Reading a minibinder's interface with BpoC, one candidate at a time

The starting design is a 64-residue minibinder that lays a sheet of beta strands against helices of its target, the non-heme bromoperoxidase BpoC from Bacteroidota. Every structure and binding outcome here is computed, and none has been measured.

Target sequence: MKAITKFTITGVLCAALFSTMANSCRNDNDFPTDQEAIVVNHNNAKTKFINVKGTDFAYRSWGKEWGTPLVLLPGTGGSMDDWDPAVTDGLAKQYQLIIFDNKGVASSKGNTPSTVQAMANDAIDFIKAMNLGKVNIMGFSMGGFVAQRIVLTEPALINKIILVDSGPKGAIGLANLPNIIAGSAGLSPEQSYLKFGFTDSQVSISAGKASYARVHLRTIDRDLALSDATSAAQFTAVLAWAQPDPEALNEIKNIKKPVLIVHGDKDLPISVQNAYNMKQNLENATLLEFADSGHAAFYQNYEAFLGKAVAFLAK

Starting binder sequence: MRHKLGFISTEIASSLEELEDIIKENEEDIQTIFELEPLDENGEPRKAILVIFKNGDIYLYKEE

Predicted structure:
């Protein structure tokens, strides 16, 4: 039996305090008016809880107080802390941004389900409990699997969809994830982040190091670690999604909402061919492909991503 | 994305017998078993058996 390296991210920085003025027509309970001198951002947004059918879900919300909210759906192993602030704060300039922990993940209570459909049902229940009405959603990786199931299950709840470095059922390359993980044994946390999210070019490595640093800036009210049970359940769901499904591309033809597909051309676990296949089969899709980019293409290319995402959501 | 791959134990079993022994020794800790067709170094699919344990550990046997 070989030793398997687990690692911890360390570092403590004083949080920078920023302020955002609420100019919503909603009542004061929707926004933290006692924080008017502080710009609310990714690093200082308070963790809040909402009871969803008897289970408390953790979430953070900031940005604009009007218009269609934007709900982010995390990837495998992702908690609220793991979004890159360059992306989330960029989106929050234009939208009410909502990030949350899936059921049983990190600060959210309950047990993590072992299917993508059950995760989608949980996300639907969360969105409904938040009383958000129709929402935009952005799903990263596994969160894109969840996004597809949300819109197929409850299309009336969804306005527009952004799928980032994701794929349909049977996604090409996803069955190799265990081999990719095995090949990462012994890497530091940063080395793993760079290997999965970025390419070997100096431009990509530089962007990845900058992204890694930004993800670790939050020092106050940090999210909890994922449990072992959650890790097992999420990998079970992801690898079940990886199983061949000859009806997968026909099924996504039933997604009638506008979709922005965002993909790195060098994505390691999820081949860019999945983006091409989804573009060909989704009724109303736009593709943003990033050259020399891995699984974290939107972090590497956050300025171009934000420009396209804002334009897409505004239409 | 922090630690989602780095806190997970992944080991490759050298033979089917080794994987069967791991399964027998740890039956109560198994989350699920999958049959997979990962690509080899030449891009050709090969049969594999993957065992996911409740703690997130993954054991993989690959047909050579």
């Amino acid at each position: 039996m070989k030793a398997i390296t687990k690692f911890t991210i360390t570092g403590v920085l004083c949080a920078a305090l920023f302020s955002t003025m609420a100019n919503s027509c909603r009542n004061d309970n929707d926004f933290p008016t006692d924080q008017e001198a502080i710009v609310v951002n990714h690093n200082n947004a308070k963790t809040k809880f909402i009871n969803v059918k008897g289970t408390d879900f953790a979430y953070r919300s900031w940005g604009k107080e009007w218009g269609t909210p934007l709900v982010l759906l995390p990837g495998t192993g992702g908690s609220m802390d793991d979004w890159d602030p360059a992306v989330t704060d960029g989106l929050a300039k234009q939208y009410q941004l909502i990030i949350f922990d899936n059921k049983g993940v990190a600060s959210s209570k309950g047990n993590t389900p072992s299917t993508v459909q059950a995760m989608a049902n949980d996300a639907i229940d969360f969105i409904k409990a938040m009383n958000l009405g129709k929402v935009n959603i952005m799903g990263f990786s596994m969160g894109g699997f969840v996004a597809q199931r949300i819109v197929l299950t409850e299309p009336a709840l969804i306005n527009k969809i952004i799928l980032v470095d994701s794929g349909p059922k049977g996604a090409i390359g996803l069955a190799n994830l265990p081999n990719i993980i095995a090949g990462s044994a012994g890497l530091s946390p940063e080395q793993s982040y760079l290997k999965f999210g970025f390419t070997d070019s100096q431009v990509s490595i530089s962007a990845g190091k900058a992204s890694y640093a930004r993800v670790h800036l939050r020092t106050i009210d940090r999210d909890l670690a994922l449990s072992d049970a959650t890790s097992a359940a999420q990998f079970t769901a992801v690898l079940a999604w990886a199983q061949p499904d000859p009806e997968a591309l026909n099924e996504i033809k039933n997604i009638k909402k506008p979709v922005l597909i965002v993909h790195g051309d060098k994505d390691l676990p999820i081949s860019v061919q999945n983006a091409y296949n989804m573009k060909q089969n989704l009724e109303n899709a736009t593709l943003l492909e990033f050259a020399d980019s891995g699984h974290a293409a939107f972090y590497q290319n956050y300025e171009a991503f934000l420009g396209k995402a804002v334009a897409f959501l505004a239409k | 994305m922090r630690h989602k791959l780095g806190f997970i134990s992944t080991e490759i079993a050298s033979s089917l017998e080794e994987l069967e022994d791991i399964i027998k020794e740890n039956e109560e800790d198994i989350q699920t078993i999958f049959e997979l067709e990962p690509l080899d170094e030449n891009g050709e699919p090969r049969k594999a058996i993957l065992v996911i344990f409740k703690n997130g550990d993954i054991y993989l046997y690959k047909e050579e």

The binder spans two stretches of the target. Its T10 rests on A182, and its L39 backbone hydrogen-bonds to N176. Its I8, Q31, T32, F34 and I52 meet the helix running from A232 to A240, while its L50 bridges the stretches by touching P178 and L239.

The first candidate is T10I, at the first-strand threonine that touches target A182. With T10I introduced, predicted affinity rises, and the mutation is kept. The binder shifts, and isoleucine meets target P178, I181 and F235, a nonpolar patch that probably suits hydrocarbon better than a hydroxyl.

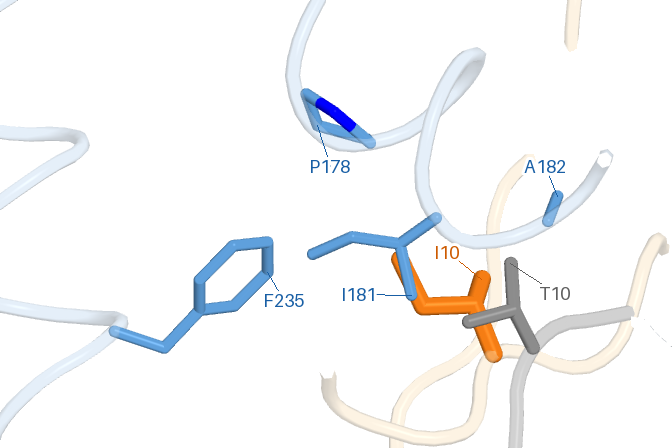
T10I beside target P178, I181, A182 and F235, with the old side chain gray, the new one orange and target residues blue. In every panel, a dashed line is a polar contact in that particular model; a bond that most other predictions lack is treated as absent in the text.

I58V shortens a fourth-strand side chain lying against target F235. This variant gains predicted affinity and becomes the best design so far. Valine still touches F235 in an adjusted pose, so the contacts alone do not explain the gain.

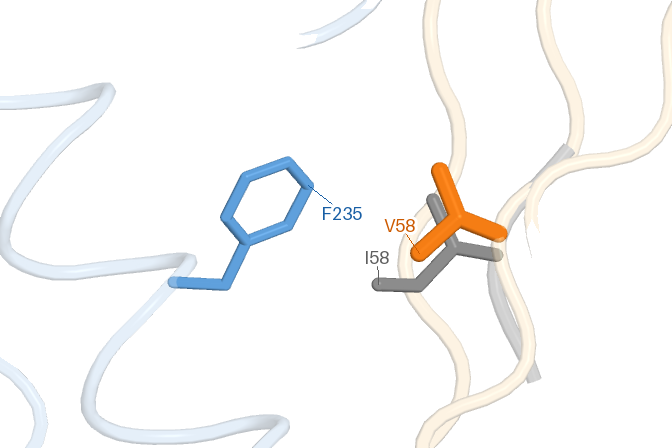
I58V beside target F235.

F7Y adds a hydroxyl to a binder loop residue that grazes target S231. In this model, it appears to leave binding about the same, and it is not kept. Tyrosine reaches target K6 and binder K4 forms a salt bridge with target D82, but binder I8 leaves S231, perhaps offsetting those gains.

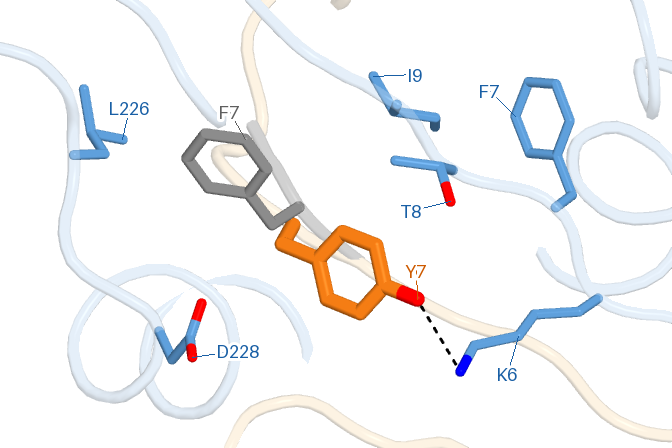
Binder F7Y with target residues including K6, L226 and D228.

T32Y replaces a second-strand threonine that sits on target T236. Predicted binding is far down against the best design so far, so threonine stays. The variant cannot be placed reliably, which leaves crowding by the large ring as only a possible explanation.

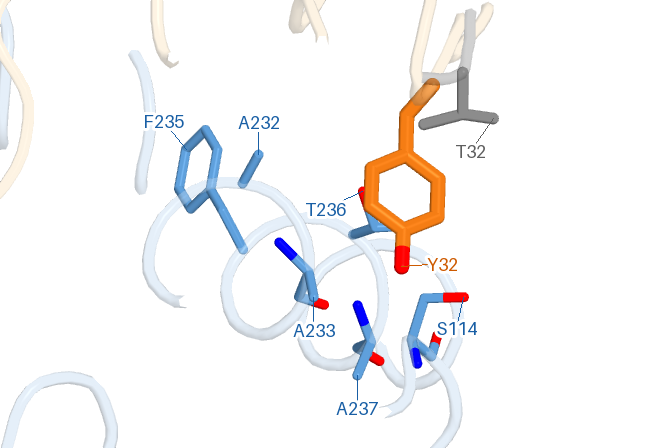
T32Y laid onto the earlier design's pose, near target A232, A233, F235 and T236.

I10L moves the branch of the side chain touching target P178, I181 and F235. What it produces is essentially unaltered predicted binding, and isoleucine stays. Leucine loses F235 but holds P178 and I181, suggesting some freedom in nonpolar shape here.

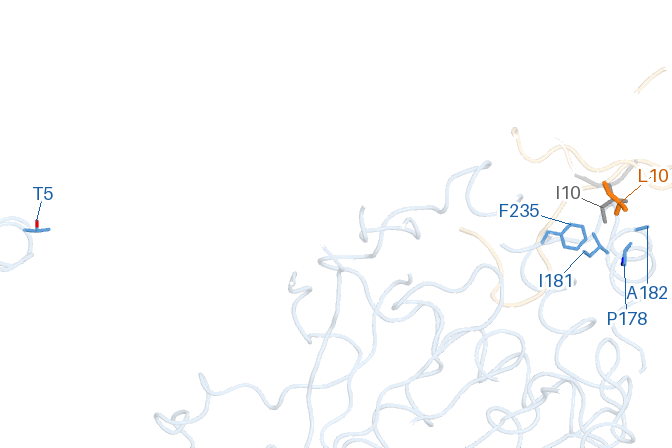
I10L beside target P178, I181, A182 and F235.

L36T changes a second-strand leucine that now leans on target P178. Its effect on predicted binding is negative, and it is dropped. Threonine only brushes target Q243, and binder L39 loses its hydrogen bond to target N176. Leucine's nonpolar reach may help hold this strand in place.

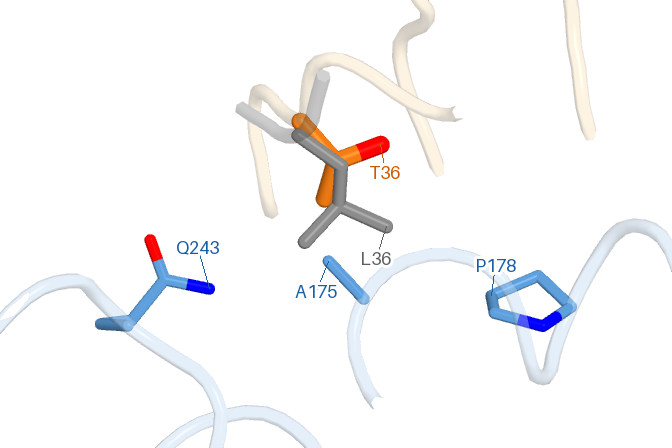
L36T with target A175, P178 and Q243.

I10K puts a charge where isoleucine meets target P178, I181 and F235. With I10K introduced, predicted affinity falls sharply, and isoleucine again stays. Lysine leaves that patch for target A182, plausibly because burying an unpaired charge is costly.

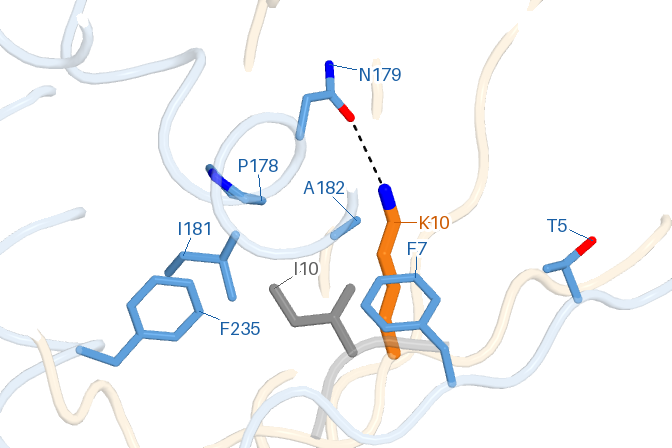
I10K near target P178, I181, A182 and F235.

I8N alters a binder loop residue in contact with target S231 and F235. The variant loses predicted affinity and is set aside. Asparagine finds no lasting contact, probably because its polar amide is a poor partner for the F235 ring.

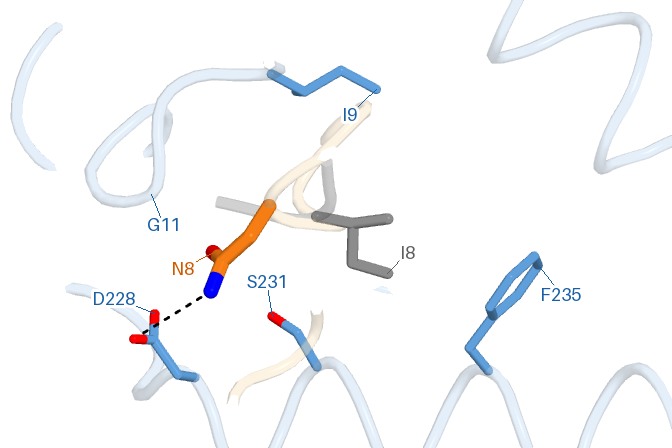
I8N near target D228, S231 and F235.

P38V replaces a second-strand proline lying against target N176 and N179. In this model, the binder appears better at binding, and the mutation carries forward. Valine keeps the same neighbors, while binder F34 reaches target Q243 and binder K62 hydrogen-bonds to N179. Removing proline's backbone constraint may let the sheet settle more favorably.

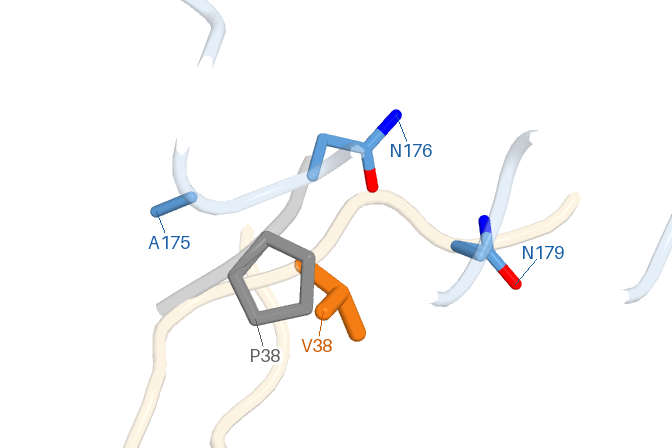
P38V beside target A175, N176 and N179.

The next candidate pairs T32Y, over target T236, with V38S, beside target N176 and N179. Modelled binding is far below the best design so far, and neither is kept. Tyrosine touches T236, but serine scarcely reaches the asparagines, and the hydrogen bond from binder L39 to N176 disappears. Because T32Y alone fares so poorly, serine's share of the loss is unknown.

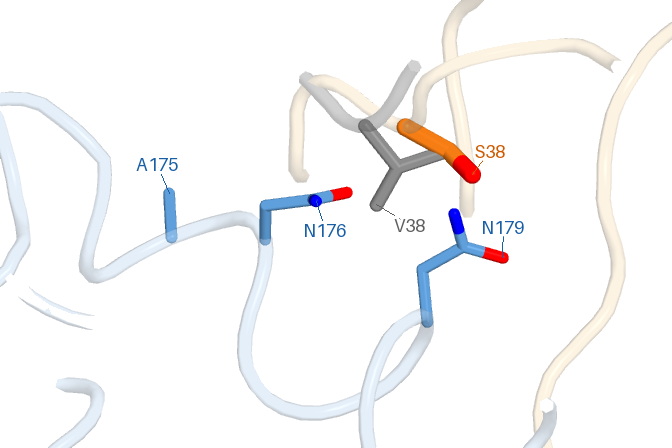
V38S beside target A175, N176 and N179.

T32A and L50V trim the threonine on target T236 and the third-strand leucine on target P178, F235 and L239. What they produce is tighter predicted binding, and both carry forward. Alanine retains T236, valine retains P178 and L239, and binder L36 now also reaches L239. Smaller side chains may let the sheet seat better, though neither mutation can be credited alone.

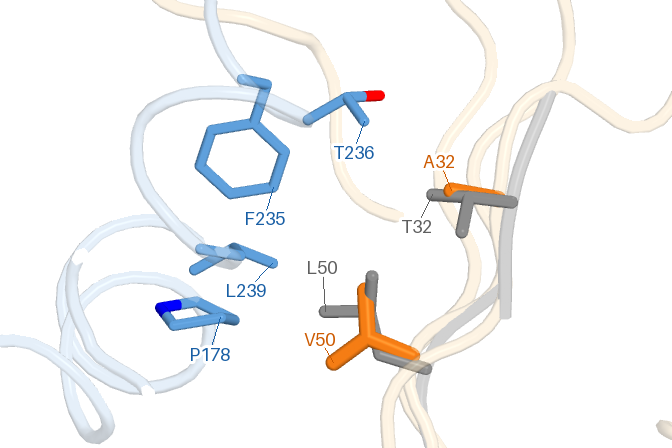
L50V and T32A with target P178, F235, T236 and L239.

I12E places an acid at a first-strand position touching target A182. Its predicted effect on binding is neutral, and it is not adopted. Glutamate still touches A182, possibly using its carbon stem while the charge stays in water.

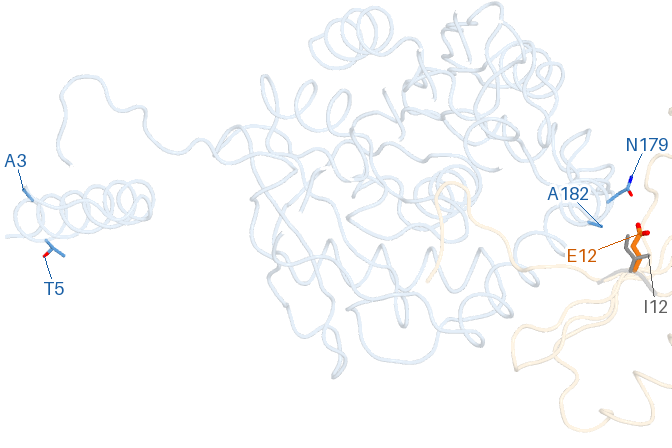
I12E near target T5, N179 and A182.

V38L enlarges the valine against target N176 and N179, while G56Q adds a side chain where the fourth strand skims target D228 and A232. With both introduced, predicted affinity falls, and the pair is dropped. Glutamine meets target D228 and S231, but binder residues 38 and 39 no longer nestle against N176. That loss may matter, although the two mutations' effects cannot be separated.

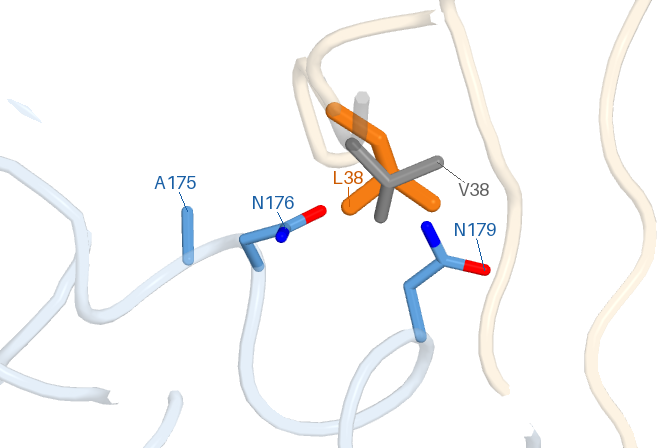
V38L beside target A175, N176 and N179.

R2Q changes a loop arginine lightly touching target G77, D82 and L226, and L36W changes the leucine on target P178 and L239. The double variant loses a great deal of predicted affinity and is discarded. Glutamine only grazes target Y193. Tryptophan keeps P178 and hydrogen-bonds to the backbone of target A175, but binder V38 and L39 lose their hold on target N176. The bulky ring may displace the strand, though R2Q could contribute.

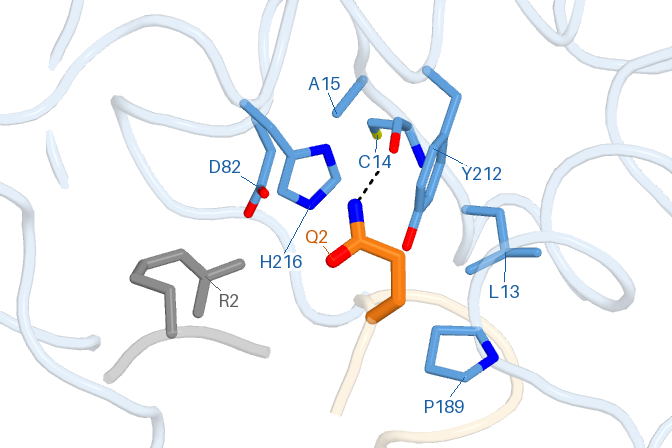
R2Q with the old binder laid onto the new pose, near target L13, D82 and H216.

V58P puts proline at the fourth-strand contact with target F235. In this model, binding appears no better or worse, so valine stays. Proline also touches F235, suggesting that a compact nonpolar residue is enough here.

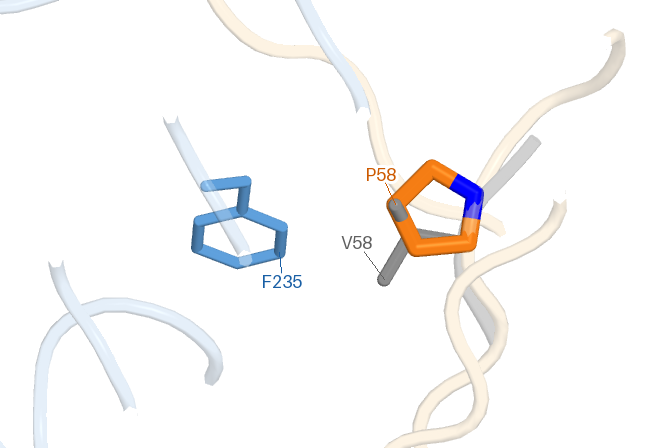
V58P beside target F235.

H3Y replaces a binder loop histidine resting on target G11. Predicted binding is level with the best design so far, and histidine stays. Tyrosine only skims target G77 while binder L5 picks up target F196, so this end of the binder may have several comparable arrangements.

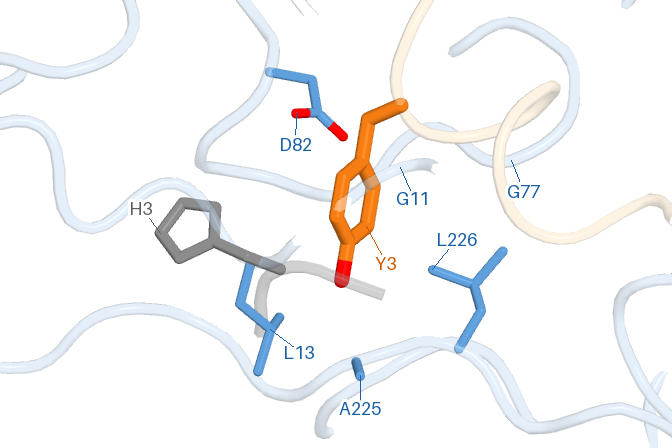
H3Y with the old binder laid onto the new pose, near target G11, G77 and D82.

The best design overall carries T10I, T32A, P38V, L50V and I58V. Its predicted binding is far better than that of the starting design, and its interface is modelled with confidence.

Final binder sequence: MRHKLGFISIEIASSLEELEDIIKENEEDIQAIFELEVLDENGEPRKAIVVIFKNGDVYLYKEE

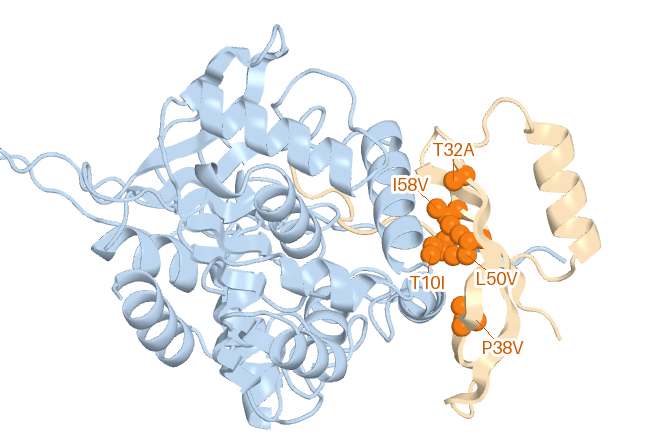
The final complex, with the target pale blue, the binder pale orange and side chains that differ from the start as orange spheres.

The predictions favor a binder that covers target P178, I181, F235 and L239 with nonpolar side chains of moderate size. On the binder, that means isoleucine at position 8, isoleucine or leucine at 10, leucine at 36, and a compact valine or proline at 58. Alanine at 32 and valine at 50 are favored as a pair. Binder F34 and I52 complete this face, though no candidate tests them. Beside it, the predictions favor valine at 38, with the binder's L39 backbone and K62 hydrogen-bonding to the target's N176 and N179 pair.

The same predictions argue against lysine at binder position 10, small polar residues at 8, 10 or 36, tyrosine at 32 and, less certainly, tryptophan at 36. Positions 3, 7 and 12 tolerate the mutations tried without benefiting. New contacts elsewhere are no guarantee of progress: every candidate that loses the hydrogen bond between binder L39 and target N176 is predicted to bind more weakly.